Biochemist: Which surface of the target, a DUF4177 domain-containing protein from Frankiaceae, does this 78-residue minibinder cover?

The target sequence is: MRRRRLGPGDTGVRNRRRDALRSGVMQTKWEYVTAPVLIHATKQILDNWGEDGWELVQIVPGPNPESLVAYFKRPRSQS

The starting binder is: SPEVERRLRNALEMAKMFAEMYRKDFGLSLEEVFKFVDRISELRLSRMGASEEELEEFWRELEELKEEFRREVEAEEA

Predicted starting complex, target first:
């Protein structure tokens, strides 16, 4: 009973594919970039990065009151 | 393509803004500013799908921007 779960992918080929996905794909590798952000142009700058596929991770205060520092990430491309 | 051309122009405008912020707000040297601008531009362009000709034009325009930026900084220090 426990070893015979109801599932559409009980063939050996599907199981090997599923196992490969778990071991290879579930570990996302990230690349990061930091960039300055003006406080009065935040949406424009964030949307511009977002258009290129970058996800915002965090914004922190910059070196003066009108600048911020943003950390972005995206999945690494497969080489 | 018109979309790729637009994204490249946006990247150039952002490179100018980043150079100004790195210099003015972070106090970096011109060498450091240009190094960061180049790296950020490389990352943004890496998946844009631009042709070799479009990329060559971008880098040419970026070099012109750097030269103009250098002249502006040197004039302010005079």
């Amino acid at each position: 009973m426990r070893r015979r779960r109801l599932g559409p992918g009980d063939t050996g080929v599907r199981n090997r594919r599923r196992d490969a996905l778990r071991s290879g794909v579930m570990q996302t590798k990230w690349e990061y970039v930091t960039a300055p952000v003006l406080i009065h142009a935040t949406k424009q700058i964030l949307d511009n990065w977002g258009e290129d596929g970058w996800e915002l991770v965090q914004i922190v205060p910059g070196p003066n009151p009108e600048s911020l520092v943003a950390y972005f990430k995206r999945p690494r491309s497969q080489s | 393509s018109p979309e790729v051309e637009r994204r490249l122009r946006n990247a150039l405008e952002m490179a100018k803004m980043f150079a100004e912020m790195y210099r003015k707000d972070f106090g970096l040297s011109l060498e450091e500013v240009f190094k960061f601008v180049d790296r950020i531009s490389e990352l943004r362009l890496s998946r844009m799908g631009a042709s070799e000709e479009e990329l060559e034009e971008f880098w040419r325009e970026l070099e012109e921007l750097k030269e103009e930026f250098r002249r502006e900084v040197e004039a302010e220090e005079a």

Structural biologist: Two binder helices lie across the target's strands and an adjoining helix. The target offers a hydrophobic center, including Val33, Pro36, Leu38, Ile45 and Trp49. Around it are Glu51 and Asp52 on the helix, Glu31 and Arg74 on the strands, and a loop bearing Asn64. However plausible they sound, all the structures and binding effects here are computed, not measured.

Biochemist: Take the best design so far as the reference, beginning with that binder. A quick check on Phe18Leu, Asp25Asn and Ile40Met together: gain, loss, or wash?

Structural biologist: A predicted loss, so the reference stands. The binder's Phe18 touches target Pro36 and Trp49, whereas leucine reaches only Pro36. Binder Asn25 keeps the hydrogen bond to target Asn64, and Met40 adds contact with target Val33. Losing the aromatic contact may be the cost, but no mutation is isolated.

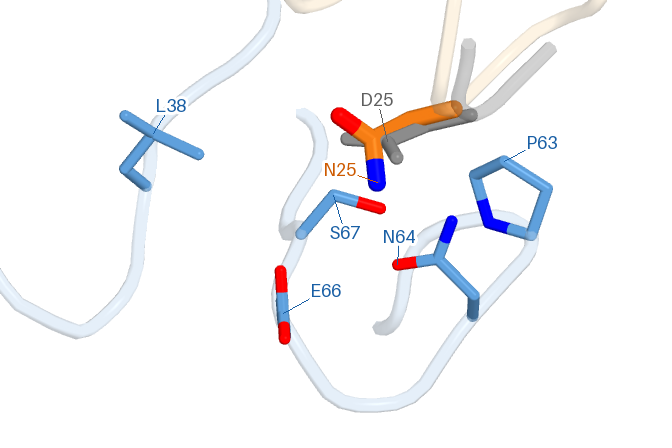
Asp25Asn near target Asn64 and Ser67, with the old side chain gray, the new one orange and target residues blue. Dashes in these pictures mark polar contacts in a single prediction; the description keeps to bonds found in a majority of the models.

Biochemist: Is the variant with Glu20Tyr, Phe36Arg and Ser46Glu an upgrade or a downgrade?

Structural biologist: A predicted upgrade, and it becomes the reference. Binder position 46 trades a hydrogen bond to target Arg74 for a salt bridge, which may outweigh having the target's negative Glu31 nearby. Binder positions 20 and 36 make no consistent target contact before or after, though they could contribute indirectly. Binder Leu43 also gains contact with target Trp54.

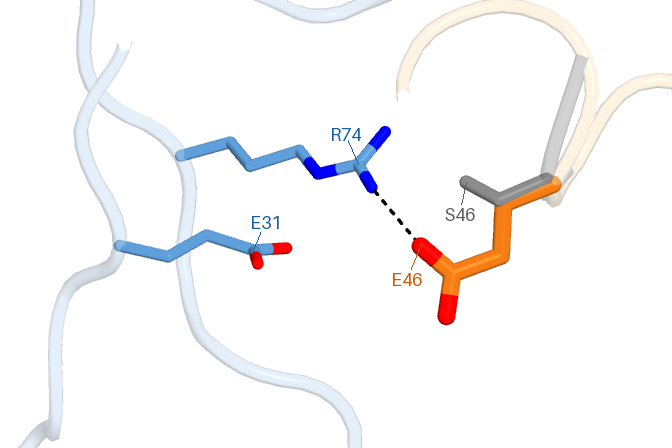
Ser46Glu beside target Glu31 and Arg74.

Biochemist: Can you tell me how binding shifts, if at all, with Arg7Tyr?

Structural biologist: It is predicted to shift sharply downward, so arginine stays. The binder's Arg7 forms a salt bridge with target Asp52, while the tyrosine variant cannot be placed reliably on the target. I infer that this acidic edge needs a positive partner.

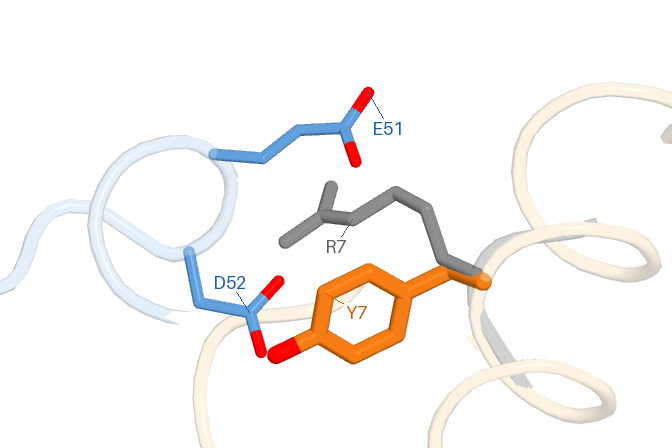
Arg7Tyr, overlaid on the reference pose, near target Glu51 and Asp52.

Biochemist: Is the variant with Met21Pro, Asp25Glu and Ile40Leu predicted to be the better binder?

Structural biologist: No, predicted comparable, and the reference is unchanged. Binder Pro21 keeps target Pro36 and Leu38 but loses Val37 and Ser67. Binder Glu25 bonds to target Asn64 through the backbone and gives up the hydrogen bond to Ser67. Leucine, like isoleucine, rests against target Trp49. The contacts don't explain why these losses, and a proline in a helix, are tolerated.

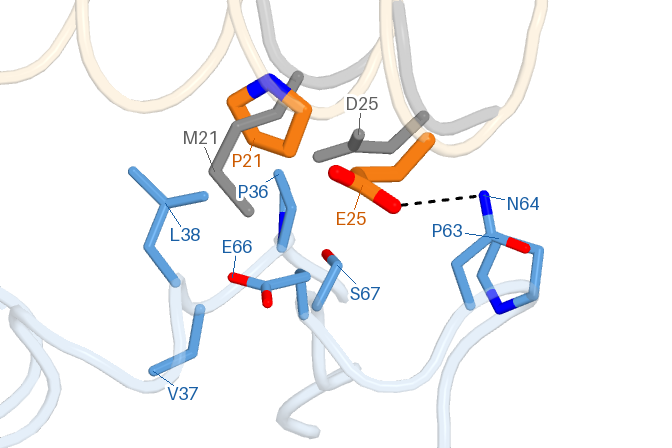
Asp25Glu and Met21Pro near target Pro36, Leu38, Asn64 and Ser67.

Biochemist: True or false: Arg7Glu, Asp25Trp and Glu46Gln together would boost predicted affinity.

Structural biologist: False; predicted affinity falls steeply, and none is kept. No dependable bound arrangement emerges, so I can only reason from the old contacts. Binder Glu7 would face the like-charged target Asp52, Gln46 cannot form a salt bridge with target Arg74, and tryptophan might crowd the target's Asn64 loop.

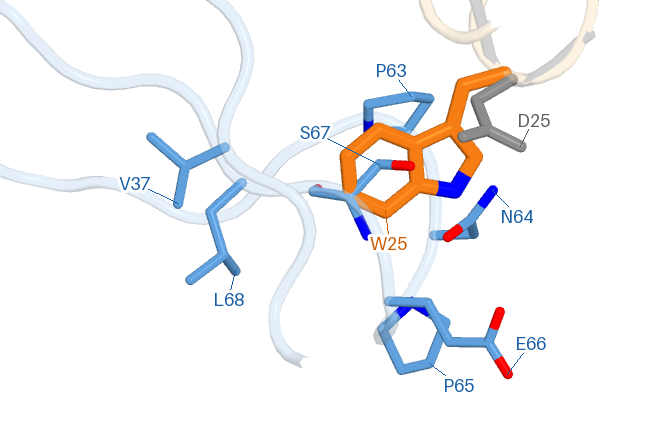
Asp25Trp, overlaid on the reference pose, near target Pro63, Asn64 and Ser67.

Biochemist: Explain what Tyr22Pro, Leu43Gln and Glu46Asp do to binding.

Structural biologist: They impair modelled binding and are dropped. Binder position 22 leaves target Pro36 and only grazes Asn64 and Ser67. Binder Gln43 gains a hydrogen bond to the backbone of target Tyr32 but loses Val33, while aspartate preserves the bridge to target Arg74. Binder Phe18 also loses target Trp49. New polar contacts apparently fail to repay the thinner hydrophobic cover.

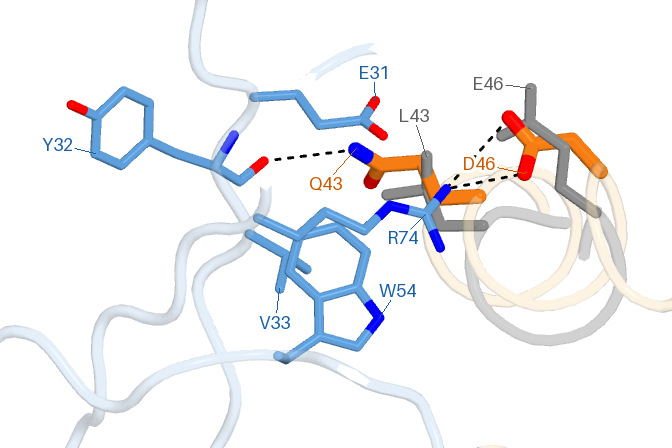
Leu43Gln and Glu46Asp near target Tyr32, Val33, Trp54 and Arg74.

Biochemist: A quick check on Arg47Tyr: gain, loss, or wash?

Structural biologist: A large predicted loss, so the reference holds. From a binder loop, Arg47 forms a salt bridge with target Glu31, lies against Arg74 despite their like charges, and hydrogen-bonds to the backbone of Pro75. With tyrosine, the binder's placement becomes uncertain. A neutral ring presumably cannot replace that long, charged hydrogen-bond donor.

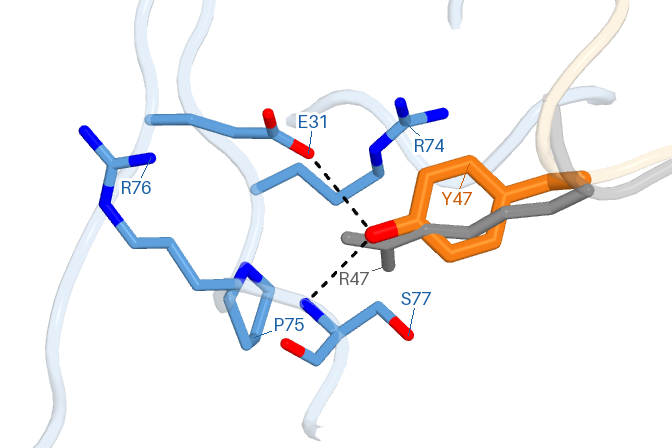
Arg47Tyr near target Glu31, Arg74 and Pro75.

Biochemist: Is Ile40Val with Leu43Ile an upgrade or a downgrade?

Structural biologist: A predicted downgrade, and neither is retained. Binder position 40 still meets target Trp49, and position 43 still meets target Val33 and Trp54, but its backbone hydrogen bond to Arg74 disappears. Both new side chains branch close to the backbone, which helices tend to disfavor, so the local geometry may suffer.

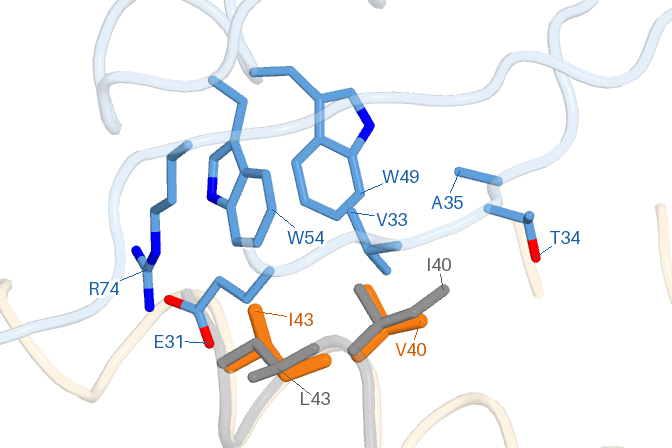
Leu43Ile and Ile40Val near target Val33, Trp49, Trp54 and Arg74.

Biochemist: How does binding shift, if at all, with Met21Ile and Ile40Leu?

Structural biologist: It shifts upward in the prediction, making this the reference. Binder Ile21 touches target Pro36 and Leu38 without methionine's reach to Val37 and Ser67, and binder Leu40 stays against target Trp49. The contacts don't explain the gain, though a less flexible side chain at 21 or a more helix-friendly one at 40 could help. Ile40Leu also appears in the earlier comparable variant, so its own effect is unresolved.

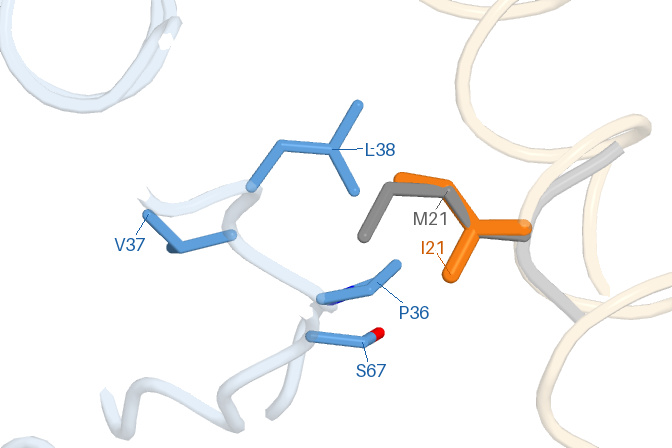
Met21Ile near target Pro36, Val37, Leu38 and Ser67.

Biochemist: Is the Arg44Asn variant predicted to be the better binder?

Structural biologist: No, predicted far worse, so the binder keeps Arg44. Asparagine preserves the hydrogen bond to target Asn48 and the contact with Trp49, but loses the salt bridge to Asp52. Binder Leu43 also loses its backbone bond to target Arg74. Again, positive charge facing Asp52 seems important.

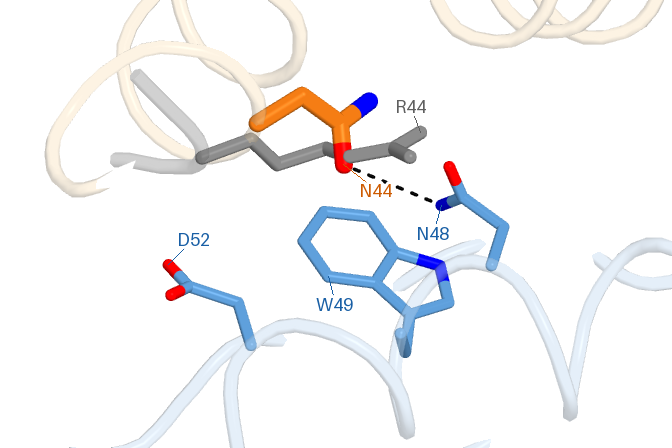
Arg44Asn near target Asn48, Trp49 and Asp52.

Biochemist: True or false: Met17Phe with Leu43Phe would raise predicted affinity.

Structural biologist: False; computed affinity drops a long way, and both are discarded. Binder Phe17 keeps target Leu38 and Ile45 and adds Ala41, while binder Phe43 retains leucine's partners, target Val33, Trp54 and Arg74. Nothing there accounts for the drop, although bulky rings may fit less comfortably.

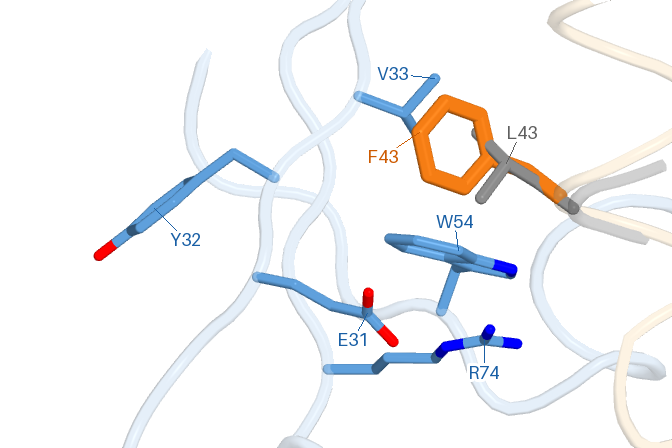
Leu43Phe near target Val33, Trp54 and Arg74.

Biochemist: Explain what Asp25His does to binding.

Structural biologist: It enhances predicted binding and joins the reference. The binder's Asp25 hydrogen-bonds to target Asn64 and Ser67. Histidine keeps the Asn64 bond and settles against target Leu38, Asn64, Glu66 and Ser67, while binder Ile21 picks up target Val37. A compact polar ring seems to suit this loop, and removing a negative charge near Glu66 may help too.

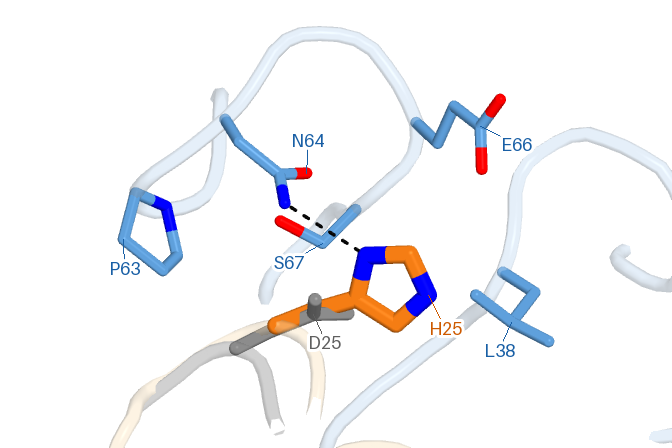
Asp25His near target Leu38, Asn64, Glu66 and Ser67.

Biochemist: A quick check on Met14Val: gain, loss, or wash?

Structural biologist: A heavy predicted loss, so methionine remains. The binder's Met14 stretches over Gln44, Ile45 and Asn48 on the target helix, whereas valine reaches only Asn48. Binder His25 also loses target Leu38 and its hydrogen bond to Asn64, suggesting that the change unsettles more distant parts of the interface.

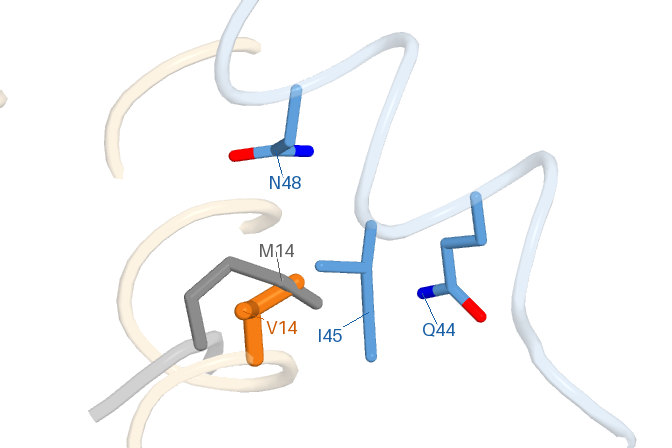
Met14Val near target Gln44, Ile45 and Asn48.

Biochemist: Is the Arg47Leu variant an upgrade or a downgrade?

Structural biologist: A severe predicted downgrade, leaving the reference in place. Leucine still leans on target Arg74, but the Glu31 salt bridge, the Pro75 backbone bond and the Ser77 contact all vanish. Together with the tyrosine result, this suggests the site needs arginine's charged tip as well as its carbon chain.

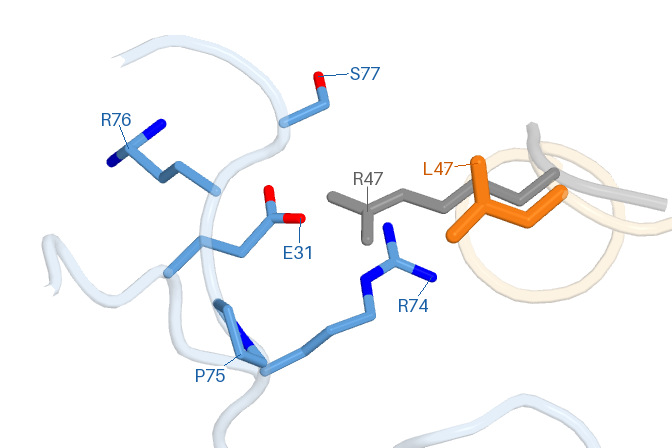
Arg47Leu near target Glu31, Arg74, Pro75 and Ser77.

Biochemist: Could you tell me how binding shifts, if at all, with Arg7Tyr and His25Tyr?

Structural biologist: Expected binding shifts far downward, and neither is adopted. Binder Tyr7 touches and hydrogen-bonds to target Asp52, but the salt bridge is gone, as is the one from binder Arg6 to target Glu51. Binder Tyr25 loses target Ser67, while bonding to Glu66 and, through the backbone, Asn64. Since Arg7Tyr alone is so damaging earlier, it is the likelier cause.

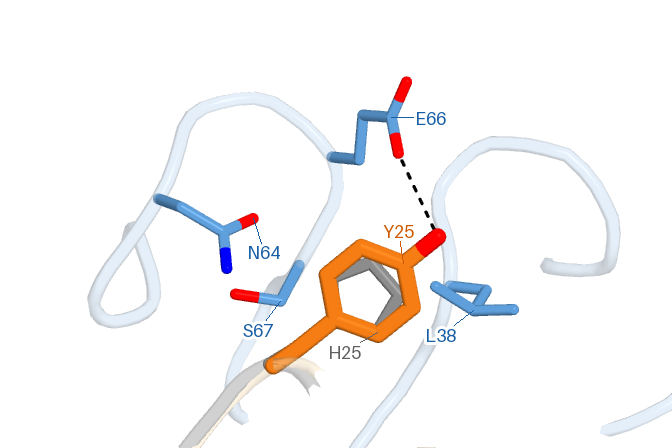
His25Tyr near target Leu38, Asn64, Glu66 and Ser67.

Biochemist: Is the Met14Ala variant predicted to be the better binder?

Structural biologist: No, predicted worse, so it is set aside. Alanine loses target Gln44 and Ile45 and merely brushes Asn48. Yet the penalty is milder than with the larger valine, so reach cannot be the whole explanation. Alanine's greater ease in a helix may soften the loss.

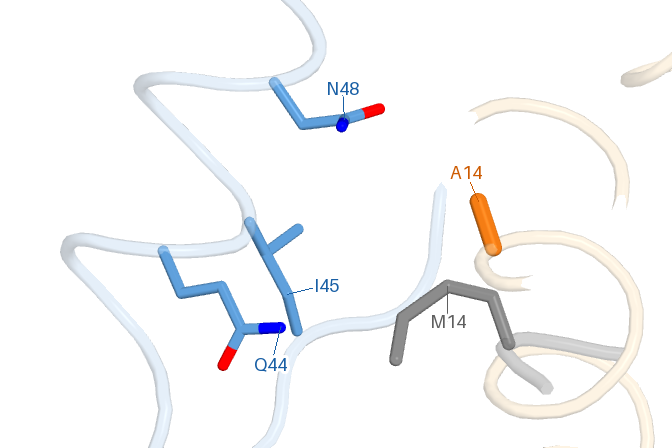
Met14Ala near target Gln44, Ile45 and Asn48.

Biochemist: Which design comes out best overall?

Structural biologist: The one carrying Glu20Tyr, Met21Ile, Asp25His, Phe36Arg, Ile40Leu and Ser46Glu. It is predicted to bind far better than the start, with a confidently modelled interface in which its Tyr20 now touches target Leu38.

Its sequence is: SPEVERRLRNALEMAKMFAYIYRKHFGLSLEEVFKRVDRLSELRLERMGASEEELEEFWRELEELKEEFRREVEAEEA

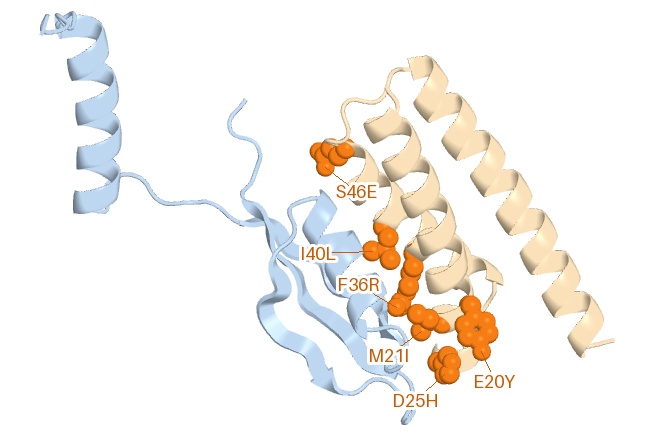
The whole final complex, with the target pale blue, the binder pale orange and side chains that differ from the start as orange spheres.

Biochemist: So what does this target want from a binder?

Structural biologist: The predictions favor matched charges around a hydrophobic center. The clearest preferences are for binder Arg7 and Arg44 facing target Asp52, and binder Arg47 facing target Glu31. Binder Glu46 opposite target Arg74 fits that pattern, though its benefit is never isolated.

In the center, they favor a long, flexible methionine at binder position 14 against the target helix. Combined mutations give less direct support for binder Phe18 and Ile21 over target Pro36, Leu40 over target Trp49, and Leu43 over target Val33. At the target's Asn64 loop, they favor binder His25, which offers both a ring surface and a hydrogen bond.

They argue against neutralizing those arginines, shortening binder Met14, or putting phenylalanine at binder positions 17 and 43 together. At the target's Asp52 in particular, they favor keeping the salt bridges over settling for hydrogen bonds.